The target was a histidine kinase from Actinomycetaceae, possibly a single domain of the protein.

Target sequence: MAWWTDPDNAATPPVTMDRVAAWLERIGWEYERRRGGDYDEIHTGAGRTQLLIEIPNPRLLSVRGRETYGTGHGPGAQERVAAAATQVNESCWVPSLFALPSQGDATTVATRALVNIEAGANDEQLHDYLGLMTTTTVERFKALRELLGIDDEEEAG

Starting 66-residue minibinder: KKRKVIAALKKGPNKPLRLIVFLAPADDPPPQKPEDADKLIIKDFDTEDDALKFFMEVLDKYFPKN

Predicted structure:
Amino acid sequence: MAWWTDPDNAATPPVTMDRVAAWLERIGWEYERRRGGDYDEIHTGAGRTQLLIEIPNPRLLSVRGRETYGTGHGPGAQERVAAAATQVNESCWVPSLFALPSQGDATTVATRALVNIEAGANDEQLHDYLGLMTTTTVERFKALRELLGIDDEEEAG
Amino acid sequence: KKRKVIAALKKGPNKPLRLIVFLAPADDPPPQKPEDADKLIIKDFDTEDDALKFFMEVLDKYFPKN
Repeated sequence: MAWWTDPDNAATPPVTMDRVAAWLERIGWEYERRRGGDYDEIHTGAGRTQLLIEIPNPRLLSVRGRETYGTGHGPGAQERVAAAATQVNESCWVPSLFALPSQGDATTVATRALVNIEAGANDEQLHDYLGLMTTTTVERFKALRELLGIDDEEEAG
Repeated sequence: KKRKVIAALKKGPNKPLRLIVFLAPADDPPPQKPEDADKLIIKDFDTEDDALKFFMEVLDKYFPKN
């Protein structure tokens, strides 16, 4: 089938997890597709940043980010991570960072950004949503690591 | 003129969970800061589920069906 007769070039078809997976394959990112309750999840990442992409219903695309830090065993370690996340958030809004409750001596920081997809998206629009949401999430965590003093060698794959 | 709707969750220490909803023209880049949006809706919630339900209500308002 020639590309100019493909309906996706002329319309905004539904955003599906198949299309998200195809986008990840086009940009060369490895991913794992899993069943997550009522809908599928895509797990992917960039360096230390774990990304979770979800379509919980036909109207909503969600990108979550997570990083986990060993904050050491001293008092105040978790507070330092939360304070750094708060500082990043003062200049950033989509997405914003938030620390999850600590588990042992590790602190997890998360993000979540949401976009409406009810009207569908052509491939360029989908690229813009996914590209930006994944890139800004990675940038937020990079800014966090800089405040925490975690150098690039620790984040390098 | 069609709009896009994007949102983020924000939480600080000792603060409620906050949903920040950005409405922007459909042909603009996805908004990242309040100044990028032509309308901003901010509301606090106890849970992520309640925030998500509210986001769906915003979508119903700006993308109504017959």

The site centered on target strand residues R112 to N116, bordered by L60 and R64, a loop from C92 to A99, and helical residues D128, Y129 and L132. The binder's first strand paired with the target strand, while its second strand, a loop and a helix covered the surrounding surface. All structures and binding effects described here were predicted in silico, not measured.

## Candidate 1: F22I/K33L

Binder F22, in the second strand, rested on target V94, and loop residue K33 grazed target W93. The predicted effect was strongly negative. No reliable binding pose emerged. Losing the aromatic ring may have left a hollow beside V94, though the two replacements could not be separated.

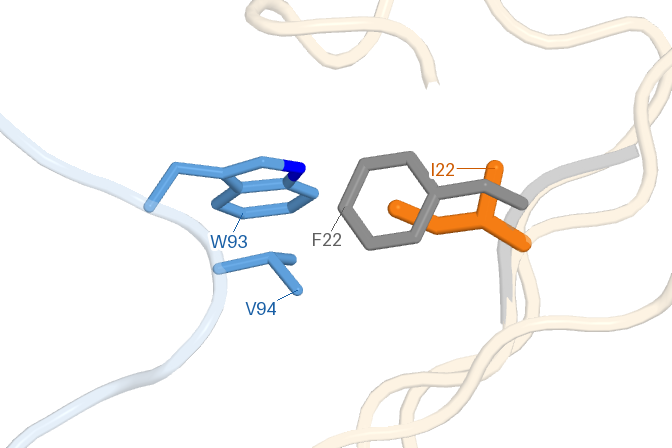
F22I near target W93 and V94, with the old side chain gray, the new one orange and target residues blue. Each close-up shows one of several predicted models, with close polar atoms joined by dashes; the text follows the consensus of the predictions, so the two can differ.

## Candidate 2: Q32M/P34I

In the binder loop, Q32 paired its backbone with target V94, packed against L132 and hydrogen-bonded to R140, while P34 lay on target W93. This candidate was a poorer predicted binder. Its placement was uncertain, but methionine lacks glutamine's polar amide, and removing proline may have loosened the loop.

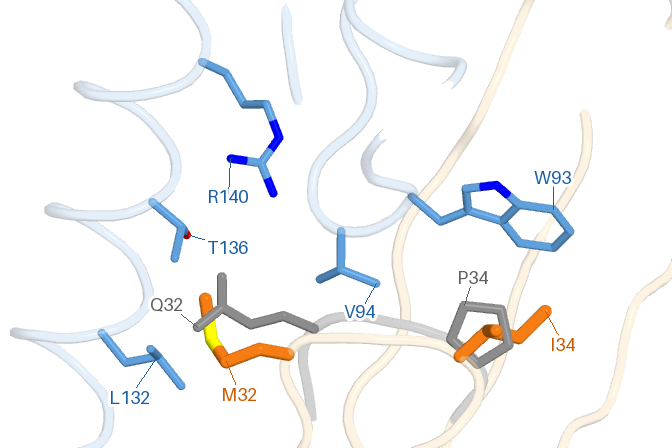
Q32M/P34I with target W93, V94, L132 and R140.

## Candidate 3: P31W/F55Q

Binder loop residue P31 brushed target V94, and helix residue F55 covered target L60 and L114. The pair was expected to reduce affinity sharply. With no dependable pose, plausible causes included a polar glutamine facing two leucines and a bulky tryptophan disturbing the loop.

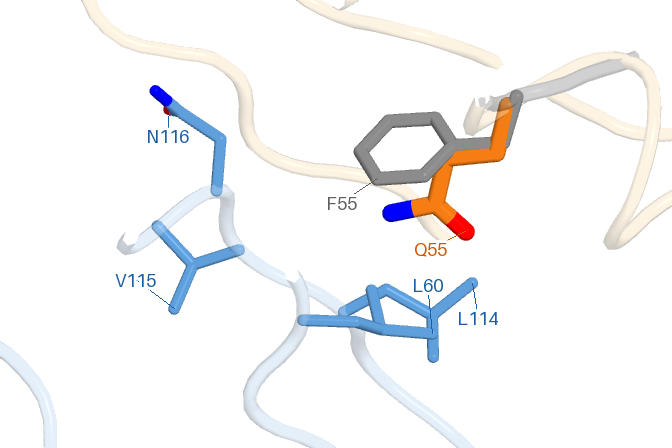
F55Q laid onto the earlier design's pose, near target L60 and L114.

## Candidate 4: Q32K/E48K

Binder Q32 contacted target V94, L132 and R140, and helix residue E48 formed salt bridges with target R64 and R112. The result was a much poorer predicted binder that could not be placed reliably. Both lysines brought positive charge toward target arginines, suggesting repulsion.

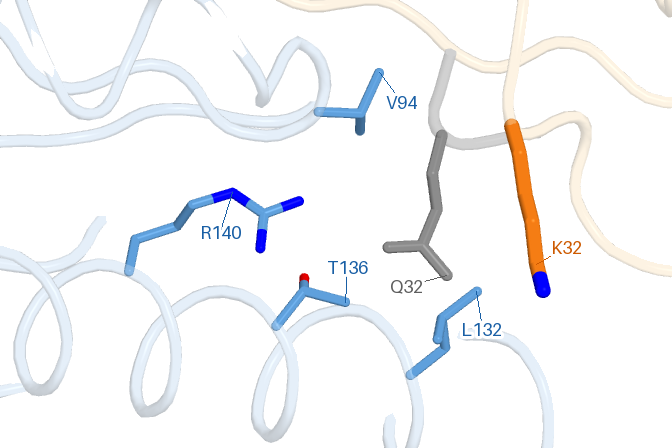
Q32K laid onto the earlier design's pose, near target V94, L132 and R140.

## Candidate 5: K2V/L52R

Binder K2, near the N-terminus, had no lasting target contact, whereas helix residue L52 packed against target L60. The predicted effect was negative, and the pose was unresolved. Arginine probably suited neither the nonpolar patch nor nearby target R112, although K2V may have contributed.

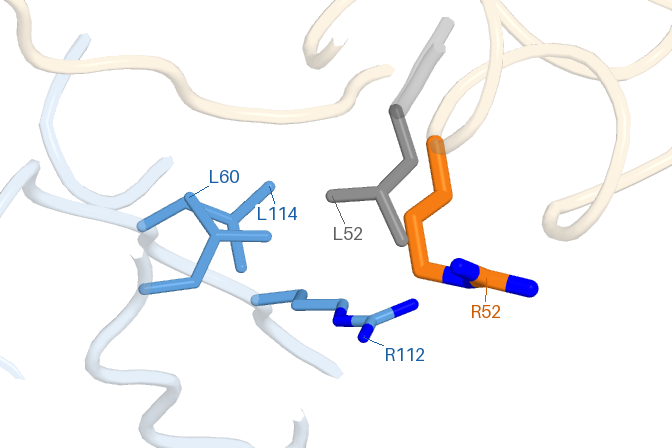
L52R with target L60, R112 and L114.

## Candidate 6: E48R

This single replacement reversed the charge of binder E48, the partner of target R64 and R112. It was expected to reduce affinity. No trustworthy pose remained, consistent with salt bridges giving way to repulsion among arginines.

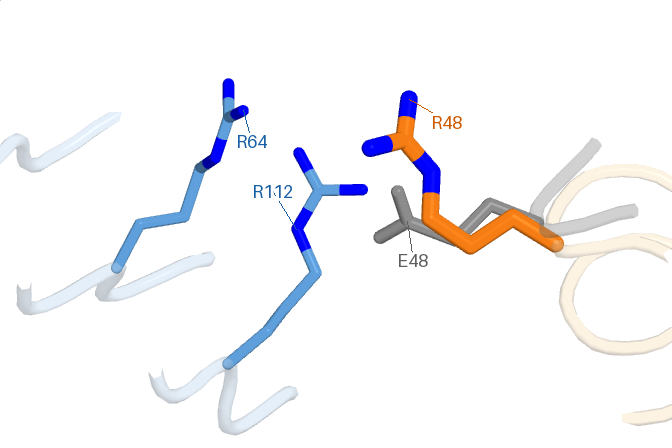
E48R beside target R64 and R112.

## Candidate 7: I20V/F63Y

Binder I20, in the second strand, packed against target W93, and F63, in the C-terminal loop, only skimmed target N116. The candidate was a better predicted binder and became the current lead.

V20 still met W93, now joined by binder F22. Y63 packed against target N116 and E118, hydrogen-bonded to N116 and made a backbone hydrogen bond to R59. Tyrosine's hydroxyl plausibly suited this polar edge, but improved packing around W93 could also explain the gain.

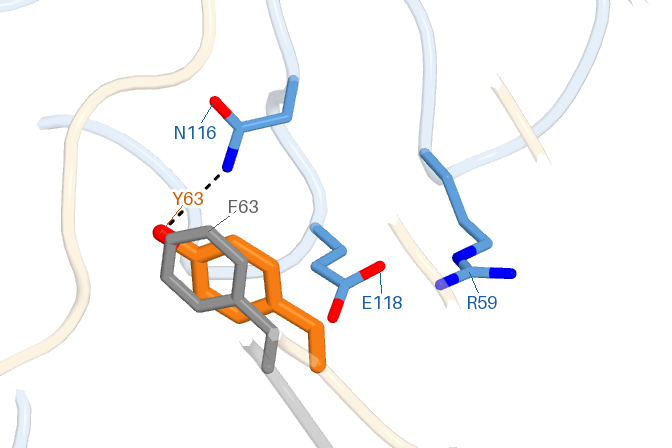
F63Y with target R59, N116 and E118.

## Candidate 8: K2R/L52F

In the current lead, binder K2 grazed target E118 and A119, and L52 packed against target L60 and L114. The predicted effect of replacing both was negative. R2 merely brushed A119, while F52 lay against target P56 and L60 and no longer packed on L114. The ring may have been too large for the space leucine had occupied.

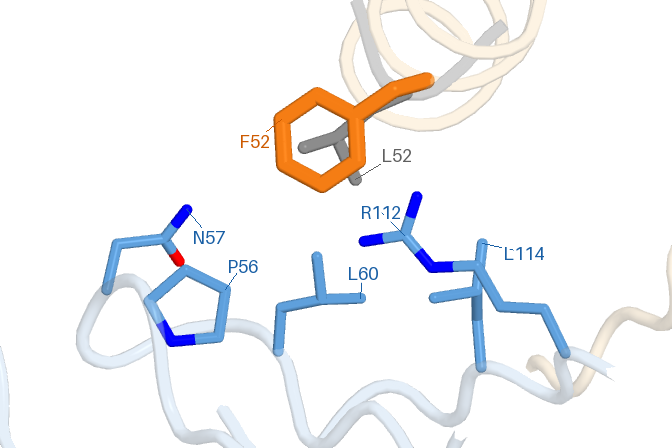
L52F with target P56, L60 and L114.

## Candidate 9: A8S/L59F

Binder A8, in the first strand, sat against target V94. Helix residue L59 packed against target R59 and N116 and made a backbone hydrogen bond to R59. Together the replacements gave a poorer predicted binder.

S8 hydrogen-bonded to the target S96 backbone in place of the V94 packing, and F59 exchanged R59 for E118. Binder D60 came near the like-charged E118, and binder P30 lost its packing on target D128. These changes apparently outweighed the new hydrogen bond.

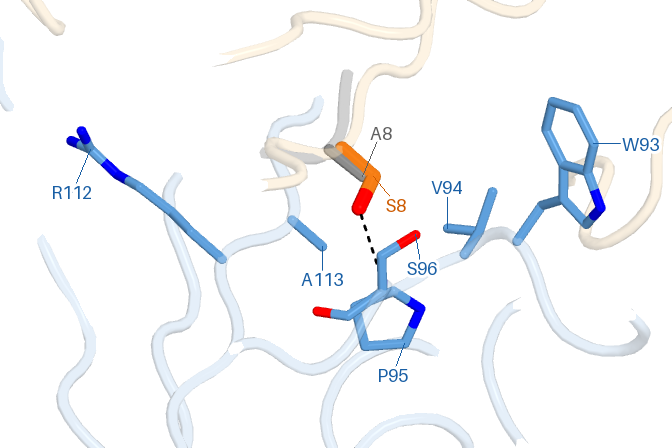
A8S with target V94, P95 and S96.

## Candidate 10: Q32Y

Binder Q32 now packed against target C92 and L132, with its backbone bonded to W93 and V94. Tyrosine here was expected to reduce affinity greatly. No credible pose was found. A rigid ring may have crowded the niche and disrupted the backbone pairing.

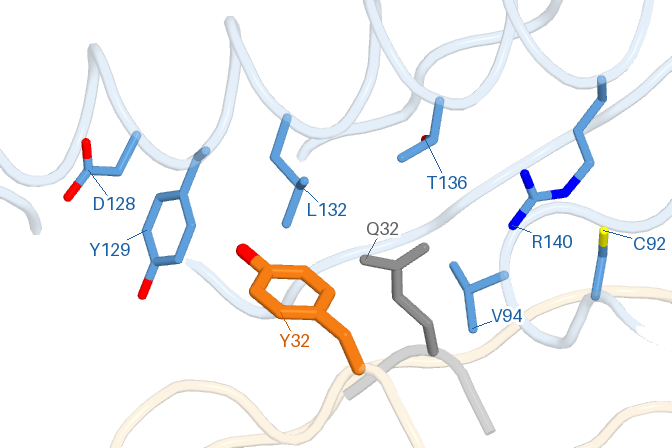
Q32Y with target C92, V94, L132 and R140.

## Candidate 11: K2S/L19M

Binder K2 lightly touched target E118 and A119, as second-strand L19 did target L114. The predicted effect was neutral, and the current lead stayed. S2 brushed A119 and M19 brushed L114, suggesting that both positions were peripheral.

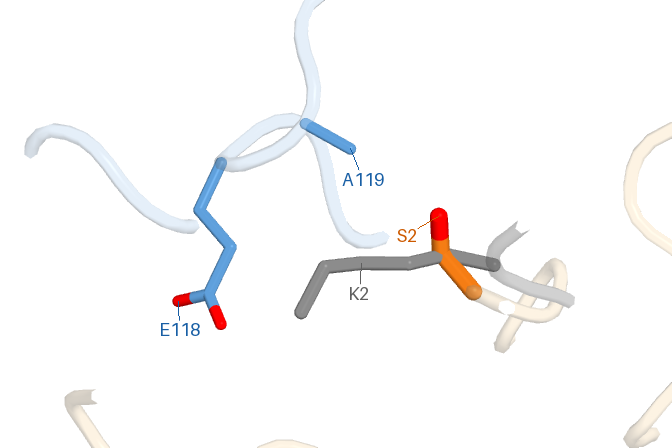
K2S near target E118 and A119.

## Candidate 12: L9F

Binder L9, in the first strand, packed against target F98 and R112 and paired its backbone with R112. The candidate was a far better predicted binder and took over as the current lead.

F9 kept those contacts and also reached target L114, while binder L52 gained packing on R112. The larger ring probably filled the space between F98, R112 and L114 more completely. That evidently outweighed the lost packing of binder V5 and Y63 on target N116, and of binder K11 on F98.

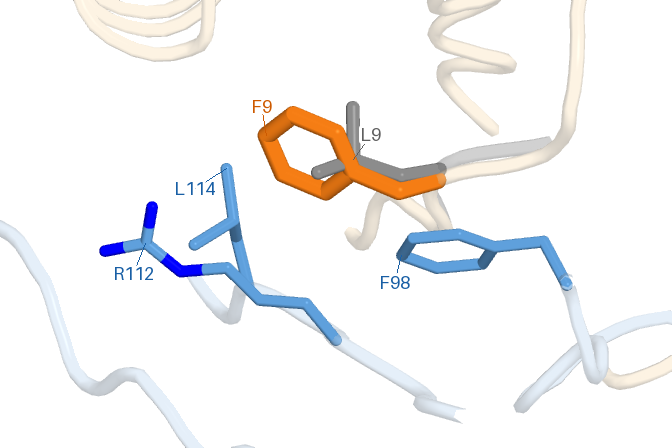
L9F among target F98, R112 and L114.

## Candidate 13: F9I/K65G

Binder F9 spanned target F98, R112 and L114, while K65, near the C-terminus, had no persistent contact. The predicted effect was strongly negative. I9 retained F98, R112 and the backbone pairing but missed L114, and G65 only grazed target E118. Although two residues changed, the resemblance to the earlier leucine pointed to loss of the ring as the main cause.

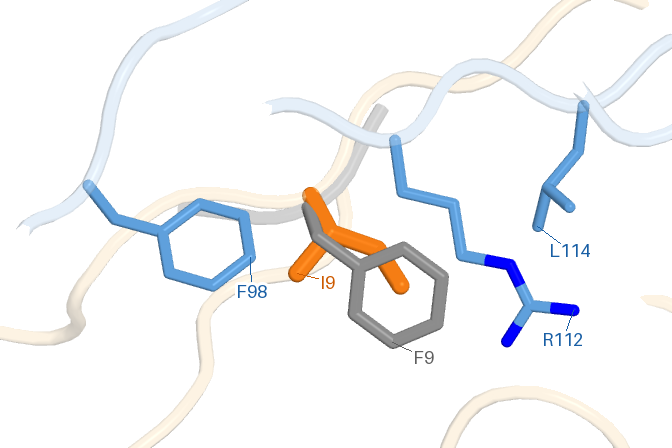
F9I among target F98, R112 and L114.

## Candidate 14: F22V/E48N

Binder F22 covered target W93 and V94, and E48 paired with target R64 and R112. These replacements were expected to reduce affinity substantially, and the pose became uncertain. Valine offered less packing surface and asparagine no charge, so either or both could have been responsible.

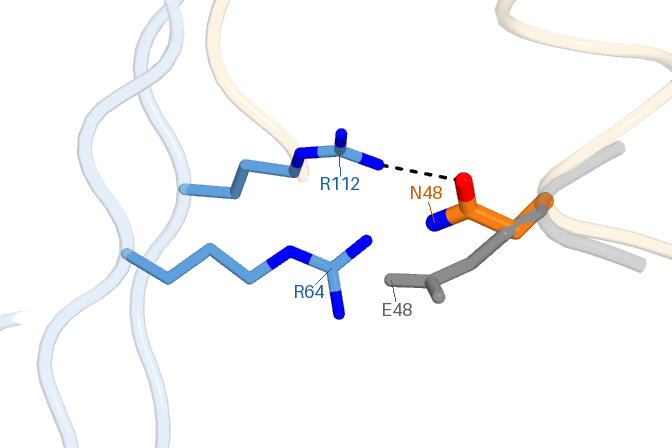
E48N beside target R64 and R112.

## Candidate 15: K11N/L52V

Binder K11, in the first strand, had only glancing contact with target F98, and L52 packed against target R112 and L114. The pair was expected to enhance affinity and was carried into the current lead.

N11 packed against F98 and hydrogen-bonded to the target A99 backbone. V52 only brushed L60, R112 and L114, but binder F55 gained target V115, M56 gained L60, and Y63 regained its backbone bond to R59. Binder K4 lost its packing on target Y129. The short amide may have secured the strand while valine let the helix settle, though neither was tested alone.

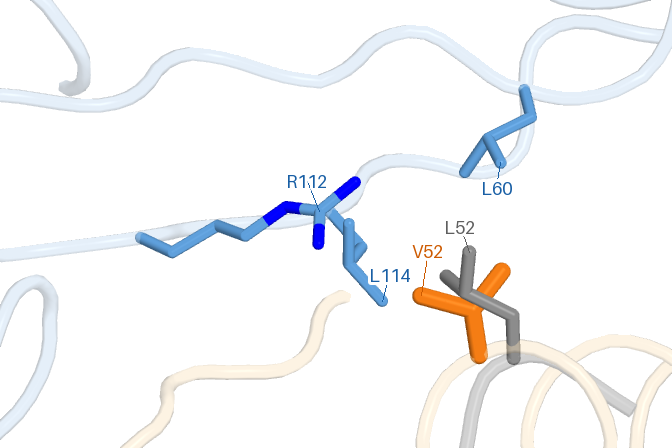
L52V with target L60, R112 and L114.

## Candidate 16: D60N

Binder D60, in the helix, formed a salt bridge with target R59. Predicted affinity was essentially unchanged, so the replacement was not kept. N60 hydrogen-bonded to R59, which apparently substituted adequately for the charge pair.

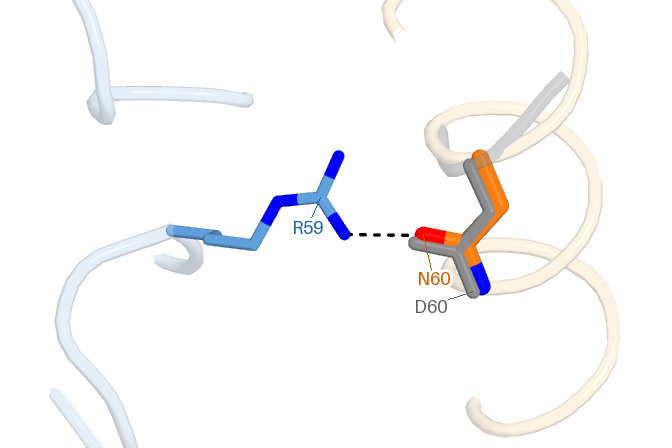
D60N beside target R59.

## The final design

The best design was candidate 15, carrying L9F/K11N/I20V/L52V/F63Y. It was a far better predicted binder than the starting design, with a confidently modelled interface.

Final sequence: KKRKVIAAFKNGPNKPLRLVVFLAPADDPPPQKPEDADKLIIKDFDTEDDAVKFFMEVLDKYYPKN

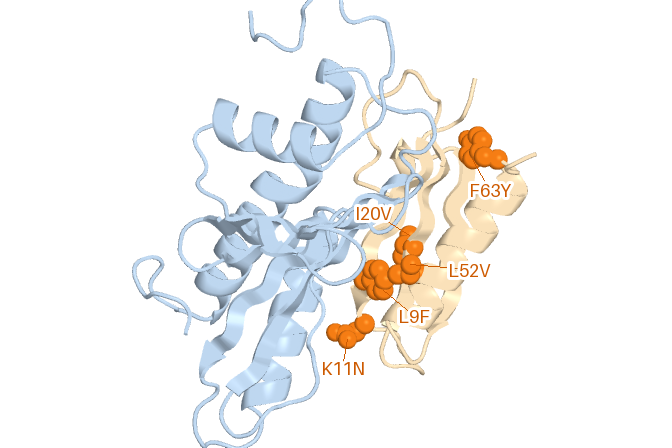
The final complex, with the target pale blue, the binder pale orange and side chains that differ from the start as orange spheres.

## What the target favored

The predictions favored a binder strand paired through positions 5, 7 and 9 with target N116, L114 and R112. The clearest side-chain preferences were phenylalanine at binder 9, reaching target F98, R112 and L114, glutamate at 48, facing R64 and R112, and glutamine at 32, where the loop paired with W93 and V94.

Evidence from paired replacements was less direct. It supported keeping binder F22 over target W93 and V94, F55 over L60 and L114, and A8 and L59 in their original forms. It also favored a small nonpolar residue at binder 52, asparagine at 11, and valine at 20 together with tyrosine at 63. Binder positions 2 and 19 appeared tolerant, and a neutral amide sufficed at 60.

The predictions argued against positive charge facing the target's arginines, bulky rings at binder 32 or 52, and trading the aromatic residues at 9, 22 or 55 for smaller or polar side chains.